# A minibinder against an Aha1-like domain

The target was an Activator of Hsp90 ATPase homologue 1/2-like C-terminal domain-containing protein: MNDTTYTDAELAELDRIARQIDIDAPAERVWELIVRPGWYVNDGAVEADPDLRYEGDVAVVHHPTLGEFRFRTVELDKPRYAAFRWIGTPFRDESTPSTLVEFWIDERDGGGVTLRVVESGFSGLADDPAAWLKEREGNDKGWLAELEAAKVFVEKSAPAPTTRP

The starting design was a 79-residue minibinder: GPLTPEQEARIAELKRQLDELKAQIKETAARDGIPPALLPRGPHMIPAYEDPDYSPELQALFKEFMAVYKEKYDIEKSN

This is the structural model for those sequences.
């Protein structure tokens, strides 16, 4: 890394990802997907019938090629907000520091919703900002792809719109 | 359907191999100076075994882990 010094405000901004997408579906339909722990564990398309099992309050996604992923639900406020932590991945366990993932569903004037994701706490992953910024960049690209996958999935699985000519 | 005794034995062996590989990944990552929180995490780590930021030894361990996992999963689910 260059000998560049970030201000505290710049580091706080970089300590999070914020992305969003507009979805032409009711909030309740988007909620049905978003409340499902680990819906974003996929190969580019949302799984309609995921292998999702529970061990107490821990959700375990068993993906055939990506491995096993463990999630804890932090908060649900149906149909507007859901928060989760990744607490286990193929190569990481619960003792490993993790980020917080939060989703908001905001109804739009004129119909449909805006689905927002915020992932935060990257600075807790490593002492060196260069290291956790690299993780941030990779996850940011991933969220762009997964939000598009969510849009495709929800809009395809929704009943035919009644307003179609 | 229910697993046969042979399938159960194979799954137990594959699970043991996964535990050993995970330990080797953790040990190798520590030698390479990679913090645990920077090991591959989600679907966006694929293909982690091609990421030049990981040593060739670590890349090979990731690849082996995912192959063993896939065999175990296929036995459990695909009949």
């Amino acid at each position: 890394m260059n000998d560049t010094t970030y201000t505290d405000a710049e580091l706080a901004e970089l300590d999070r990802i914020a992305r969003q997408i507009d979805i032409d579906a009711p909030a309740e339909r988007v909620w049905e997907l978003i409340v499902r722990p680990g819906w974003y564990v996929n190969d580019g398309a949302v799984e309609a019938d995921p292998d999702l099992r529970y061990e107490g309050d821990v959700a375990v996604v068993h993906h055939p090629t990506l491995g096993e992923f463990r999630f804890r639900t932090v908060e649900l406020d149906k149909p507007r907000y859901a928060a989760f932590r990744w607490i286990g991945t193929p190569f990481r366990d619960e003792s490993t520091p993790s980020t917080l993932v939060e989703f908001w569903i905001d109804e739009r004037d004129g119909g449909g919703v805006t689905l927002r994701v915020v992932e935060s706490g990257f600075s807790g992953l490593a002492d060196d900002p260069a290291a956790w910024l690299k993780e941030r960049e990779g996850n940011d690209k991933g969220w762009l792809a997964e939000l598009e996958a969510a849009k495709v999935f929800v809009e395809k699985s929704a009943p035919a719109p009644t307003t179609r000519p | 359907g229910p697993l046969t005794p042979e399938q159960e034995a194979r799954i137990a062996e594959l699970k043991r191999q996964l535990d050993e590989l995970k330990a080797q990944i953790k040990e190798t990552a520590a030698r390479d100076g990679i913090p645990p929180a920077l090991l591959p995490r989600g679907p966006h780590m694929i293909p982690a075994y091609e990421d030049p930021d990981y040593s060739p030894e670590l890349q090979a361990l990731f690849k082996e882990f995912m192959a063993v996992y896939k065999e175990k999963y296929d036995i459990e689910k695909s009949n």

The binder presented two helices and the long loop between them. All three converged on the target's Phe91. The binder's loop also reached the target's helical Lys134 and Glu135, while its second helix lay along target residues 62–68 and extended to Asp51.

All structures and outcomes here were computed, and none was confirmed by experiment. Each step mutated the best design so far, called the parent sequence.

## The binder's loop and its neighbours

Step 1 made two loop mutations, Pro35→Leu and Pro40→Ile. Pro35 had grazed target Leu125 and Ala126, and Pro40 had rested on target Phe91. With both mutations, the binder was expected to bind more tightly, and it became the parent sequence. Leu35 met target Ala126, while Ile40 spanned target Phe69 and Phe91. The added hydrophobic contact probably outweighed two lost backbone hydrogen bonds to target Arg92, though neither mutation could be credited alone.

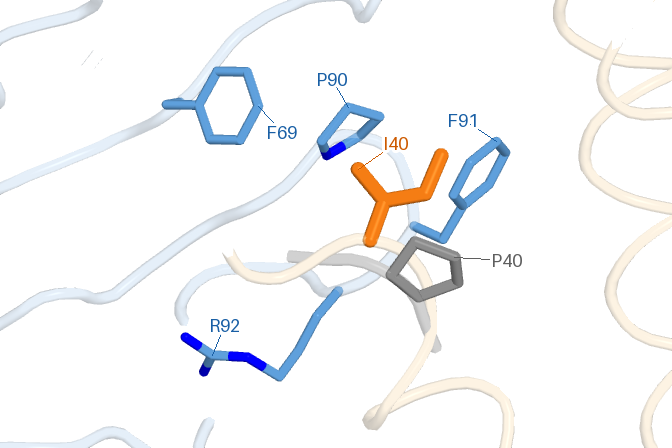
Pro40→Ile is shown with the old side chain gray, the new one orange, and target Phe69, Pro90, Phe91 and Arg92 blue. These views use one predicted model apiece and draw its polar contacts as dashes; the description keeps to bonds found in a majority of the models.

Step 2 combined Ala37→Trp and Arg41→Asn in the loop. Ala37 had touched target Arg92. Arg41 had sat near that same positive charge, forming salt bridges with target Glu119 and Glu135 and a hydrogen bond to Thr99. The model indicated a weaker interface, so the pair was dropped. Trp37 found no new partner, Asn41 lost the polar links, and binder Leu39 left target Phe91. Either mutation could have been responsible.

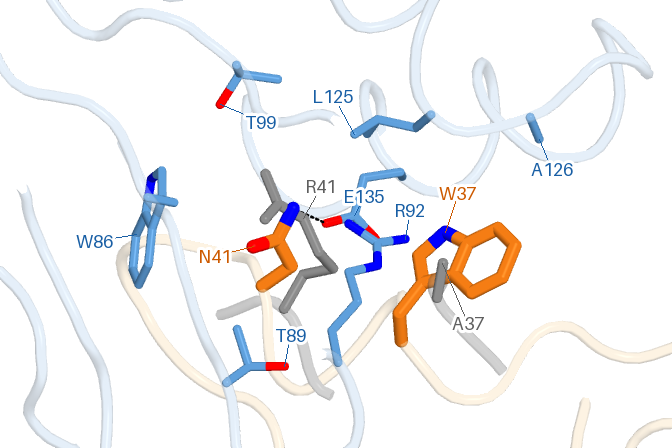
Arg41→Asn and Ala37→Trp are shown with target residues including Trp86, Arg92, Thr99 and Glu135.

Step 3 paired Lys22→Leu in the first helix with Asp53→Lys in the loop. Lys22 had lain against target Phe91, and Asp53 had formed a salt bridge with target Lys134. Binding was predicted to be looser than for the parent sequence. Leu22 kept the ring contact, while Lys53 switched to target Glu135. Reversing the charge beside a target lysine seemed the likelier cost.

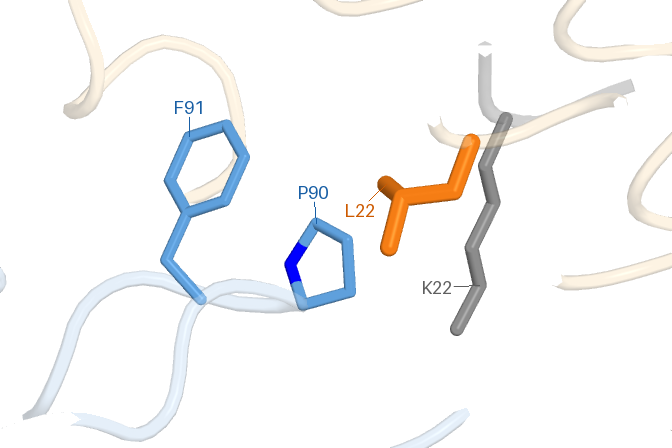
Lys22→Leu is shown beside target Pro90 and Phe91.

Step 4 made Leu35→Tyr alone, where the leucine had touched target Ala126. In predicted binding, the variant was inferior to the parent sequence. Tyr35 kept that contact and added a hydrogen bond to the backbone of target Leu125, so the contacts did not explain the loss. Leu35 stayed.

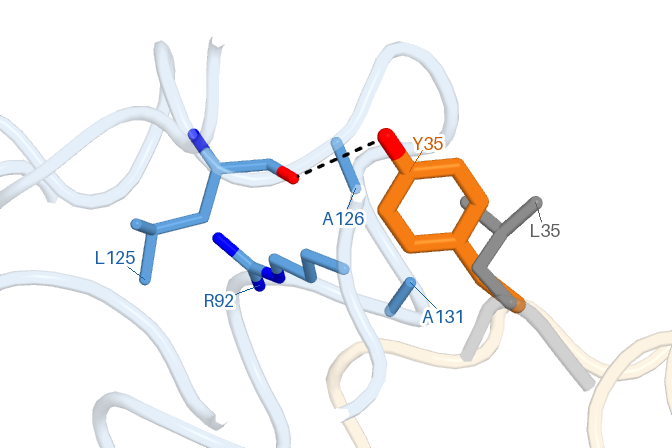
Leu35→Tyr is shown with target Arg92, Leu125, Ala126 and Ala131.

## The second helix and the middle of the loop

Step 5 introduced Met45→Thr in the loop and Tyr69→Ser in the second helix. Met45 had lacked a steady partner, whereas Tyr69 had covered target Pro64, Thr65 and Gly67. Following these mutations, the binder was predicted to hold about as tightly as the parent sequence, which was kept. Thr45 only brushed target Ala145, and Ser69 hydrogen-bonded to the backbone of target Thr65. That bond may have compensated for the missing ring.

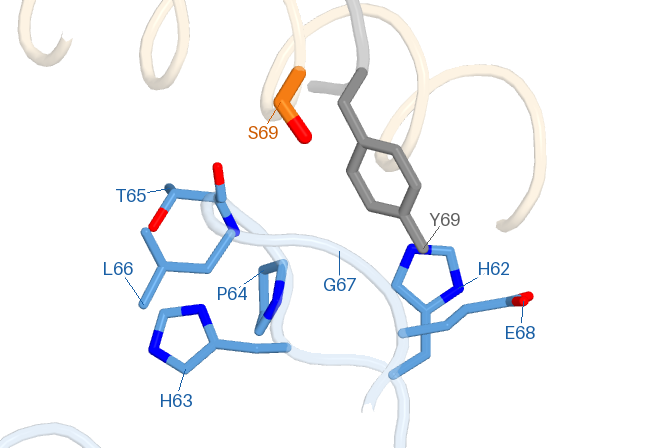
Tyr69→Ser is shown against target residues His62 through Glu68.

Step 6 combined Ile40→Gln with Lys77→Asn, near the end of the second helix. Ile40 had contacted target Phe69 and Phe91, and Lys77 had paired with target Asp51. Of the two designs, the parent sequence was by far the better predicted binder. The variant could not be placed reliably on the target. A polar amide between aromatic rings and the removal of a salt bridge were both plausible causes.

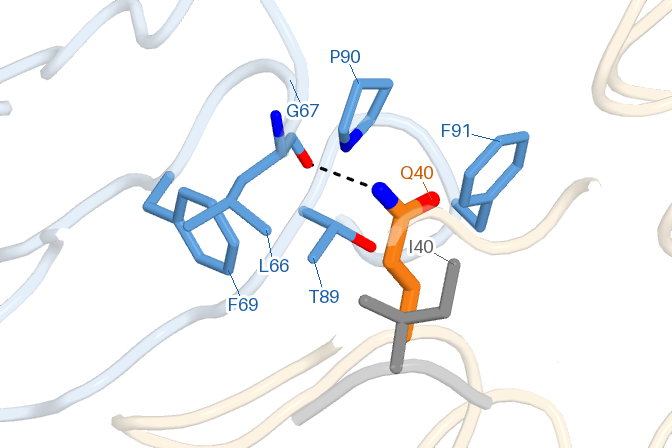
Ile40→Gln is shown with target residues including Leu66, Phe69, Pro90 and Phe91.

Step 7 made Leu38→His, at a loop position that had leaned on target Ala131. With histidine there, the binder was expected to bind about as tightly, and leucine was retained. His38 kept the contact, hydrogen-bonded to that alanine's backbone and reached target Lys134. This spot apparently accepted polar contacts as readily as greasy ones.

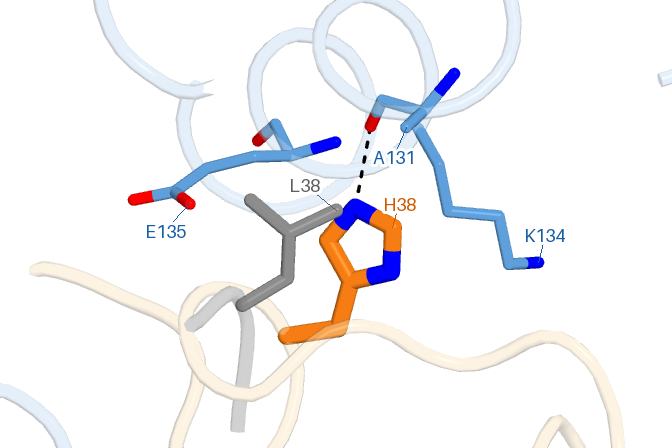
Leu38→His is shown near target Ala131, Lys134 and Glu135, with the old binder laid onto the new pose.

Step 8 paired Ile40→Pro with Asp74→Glu in the second helix. Ile40 had bridged the two target phenylalanines, while Asp74 had made no lasting contact. The model indicated a much weaker interface. Pro40 kept target Phe91 and gained a backbone hydrogen bond to target Thr89, but lost Phe69. Since Glu74 also lacked a partner, the loss of isoleucine was the more probable cause.

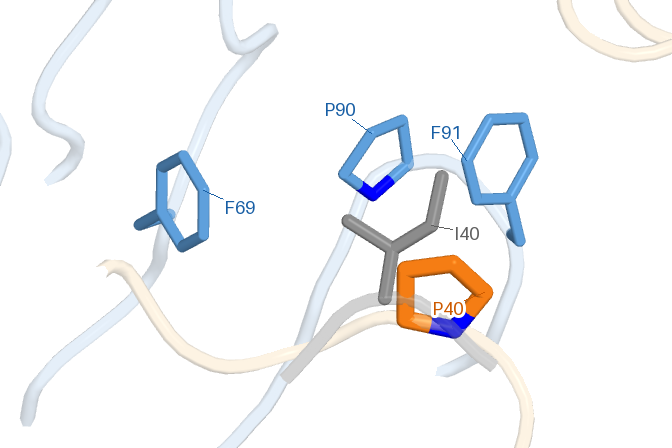
Ile40→Pro is shown with target Phe69, Pro90 and Phe91.

Step 9 made Arg41→Ser alone, replacing the arginine that had linked to target Thr99, Glu119 and Glu135 beside Arg92. Predicted binding came out tighter, and this became the parent sequence. Ser41 itself hardly met the target, but backbone hydrogen bonds formed from binder Ala37 to target Arg92 and from binder Met45 to target Asn42. Removing a bulky cation near another may have let the loop settle. Asparagine had also removed that charge in step 2, so either Trp37 had masked a benefit or asparagine fitted less well.

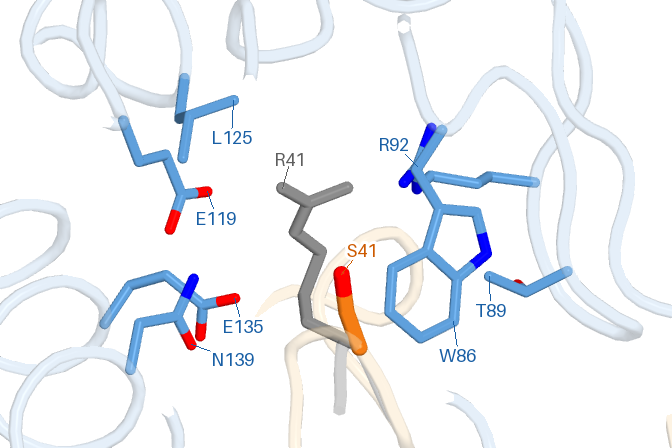
Arg41→Ser is shown with target residues including Trp86, Arg92, Glu119 and Glu135.

## Around the target's Thr65 and Phe91

Step 10 made Tyr69→Trp and Tyr73→Glu in the second helix. Tyr69 had lain across target Pro64, Thr65 and Gly67, while Tyr73 had touched target Pro64 and hydrogen-bonded to target Asp51. In computed binding, the variant fell far below the parent sequence, and no dependable complex emerged. Glu73 may have repelled the target's aspartate, or tryptophan may have been too large for its place.

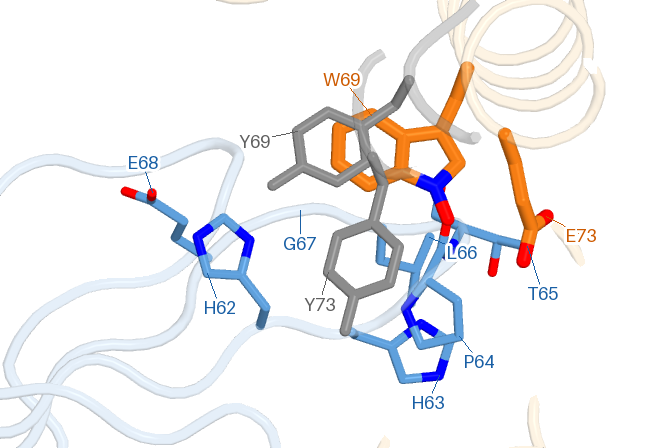
Tyr69→Trp and Tyr73→Glu are shown along target residues His62 through Glu68.

Step 11 made Ile40→Ala alone, where isoleucine by then touched target Phe69, Pro90 and Phe91. Following this mutation, the binder was predicted to bind less tightly. The pose shifted, leaving Ala40 against target Leu125 and bringing binder Pro43 onto target Phe69 and Trp86. A methyl group was presumably too small to hold the loop on the aromatic patch.

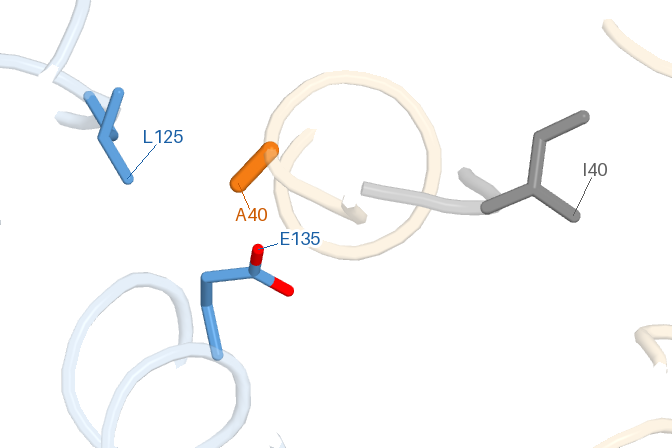
Ile40→Ala is shown with target Leu125 and Glu135, with the old binder laid onto the new pose.

Step 12 combined Ile40→Ala with Ile25→Glu in the first helix. Both isoleucines had contacted target Phe91. Between parent sequence and variant, the prediction strongly favored the parent. The variant had no trustworthy pose, but the drop exceeded that for Ala40 alone, suggesting an added penalty for putting a carboxylate against the ring.

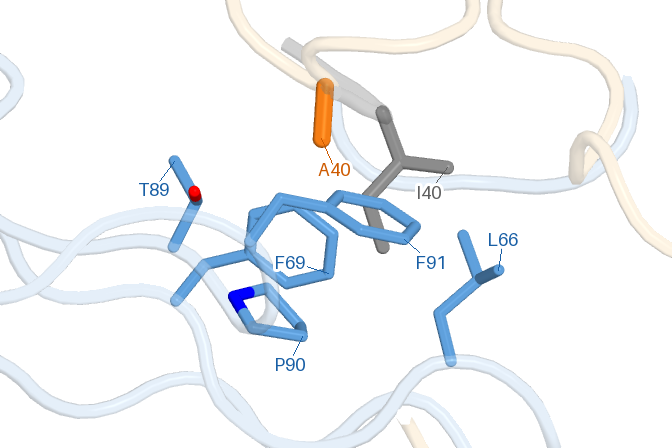
Ile40→Ala is shown with target Leu66, Phe69, Thr89, Pro90 and Phe91.

Step 13 changed both helices, through Ile25→Pro and Lys70→Ile. The old residues had touched target Phe91 and Thr65, respectively. With this pair, the binder was expected to bind far less tightly, and its position on the target was uncertain. Proline lacks the backbone hydrogen that a helix needs and may have distorted the first helix, although Ile70 could have contributed.

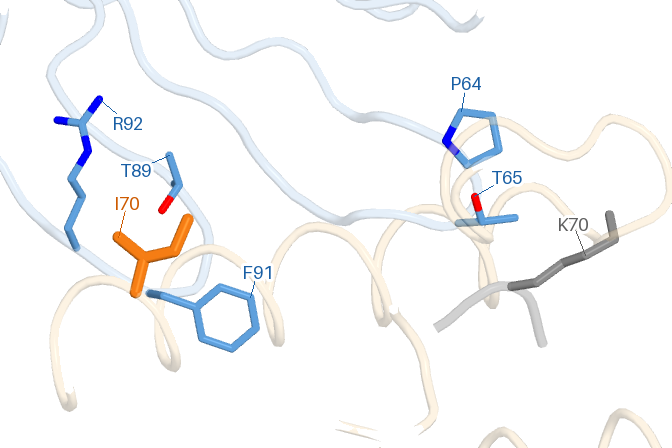
Lys70→Ile is shown with target residues including Pro64, Thr65 and Phe91, with the variant laid onto the earlier design's pose.

Step 14 also changed both helices, through Lys22→Ile and Tyr69→Asn. Lys22 had rested on target Phe91, and Tyr69 on target Pro64, Thr65 and Gly67. The model indicated a stronger interface, and the variant became the parent sequence. Ile22 kept the ring contact, Asn69 hydrogen-bonded to the backbone of target Thr65, and binder Phe65 gained target Pro90 and Phe91, although binder Met45 lost its backbone bond. A smaller residue at 69 may have let the helix nestle closer, while Ile22 gave the ring a nonpolar neighbour. Their shares remained unresolved, as the similar mutations in steps 3 and 5 had also come in pairs.

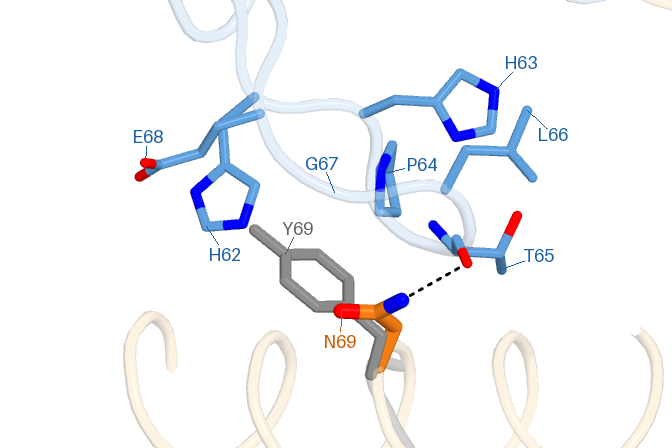
Tyr69→Asn is shown against target residues His62 through Glu68.

## The face of the second helix

Step 15 paired Pro36→Leu in the loop with Phe62→Ile in the second helix. Pro36 had skimmed target Phe91, and Phe62 had pressed against it. Modelled binding was looser than for the parent sequence. Leu36 made only glancing contacts, and Ile62 had no steady partner. A new salt bridge from the binder's own Asp51 to target Lys134 did not compensate. Lost aromatic packing or a floppier loop could have accounted for the result.

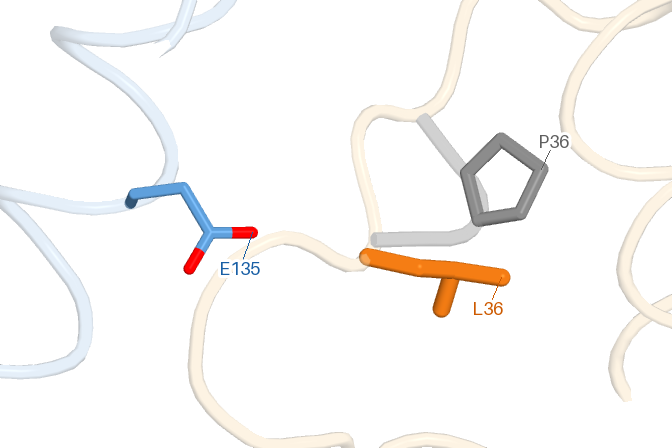
Pro36→Leu is shown with target Glu135.

Step 16 made Tyr73→Trp. The tyrosine had touched target Asp51, His62 and Pro64, hydrogen-bonding to the aspartate. In predicted binding, the variant was on par with the parent sequence and was not kept. Trp73 lost the hydrogen bond but added target His63, apparently an even trade.

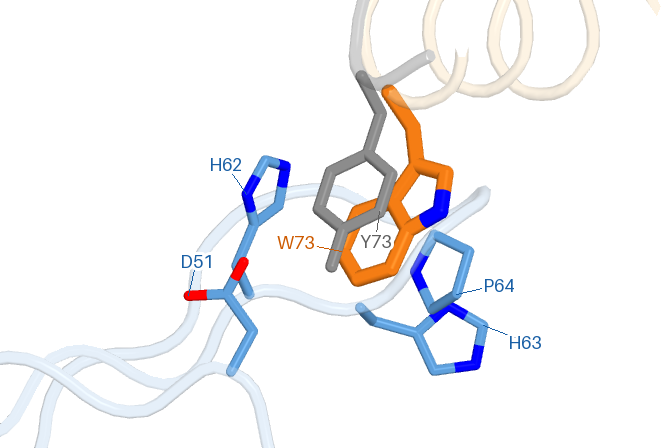
Tyr73→Trp is shown with target Asp51, His62, His63 and Pro64.

Step 17 made Met66→Gln, where methionine had lain along target Thr65 and Leu66. Following this mutation, the binder was expected to bind about as tightly as the parent sequence, so methionine stayed. Gln66 preserved both contacts and hydrogen-bonded to target Thr65, perhaps just repaying the cost of taking its amide out of water.

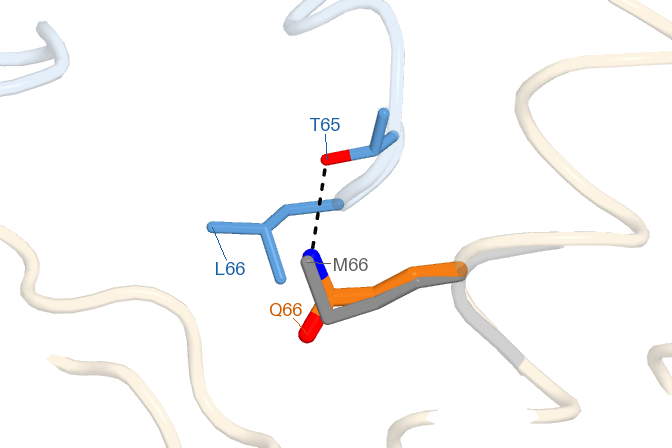
Met66→Gln is shown beside target Thr65 and Leu66.

Step 18 made Met66→Arg against the same two target residues. Of the parent sequence and this variant, neither was predicted to be the better binder, and the parent was retained. Arg66 made the same contacts as glutamine had, suggesting that a long, flexible side chain sufficed here with or without a positive charge.

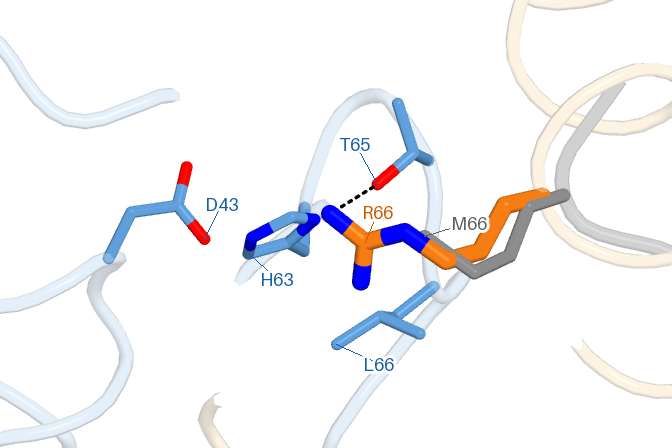
Met66→Arg is shown with target Asp43, His63, Thr65 and Leu66.

## The whole interface

The best design came from step 14 and carried Lys22→Ile, Pro35→Leu, Pro40→Ile, Arg41→Ser and Tyr69→Asn. It was predicted to bind far better than the start, with a confidently modelled interface.

Its sequence was: GPLTPEQEARIAELKRQLDELIAQIKETAARDGILPALLISGPHMIPAYEDPDYSPELQALFKEFMAVNKEKYDIEKSN

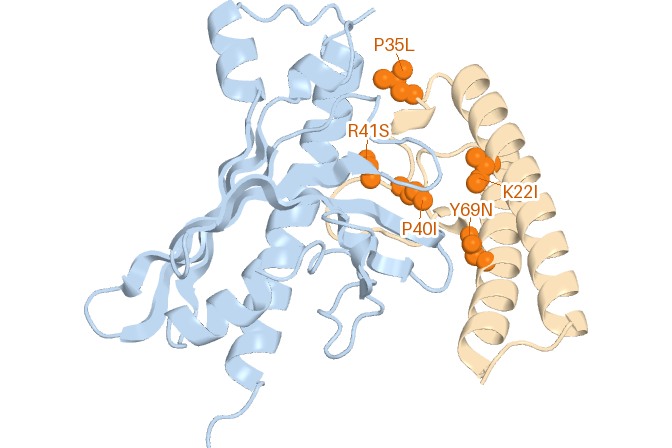
The final complex is shown with the target pale blue, the binder pale orange, and side chains that differ from the start as orange spheres.

Above all, the predictions favored a hydrophobic enclosure for target Phe91, built from binder Ile22, Ile25, Leu39, Ile40, Phe62 and Phe65, with Lys26 alongside. Position 40 suited a branched nonpolar side chain large enough to reach target Phe69 as well, and position 41 did better with serine than with arginine, despite the salt bridges given up.

Along the second helix, the favored design placed a small polar residue at 69 against the backbone of target Thr65 and an aromatic residue at 73. Binder Asp53 and Lys77 supplied complementary charges for target Lys134 and Asp51. Binder positions 38 and 66 tolerated the polar replacements tried, without predicted gain.

The predictions argued directly against alanine at binder position 40 and tyrosine at 35. Less certainly, because those mutations came in pairs, they disfavored proline or polar residues at 25 and 40, a positive charge at 53, and loss of the rings at 62 and 73.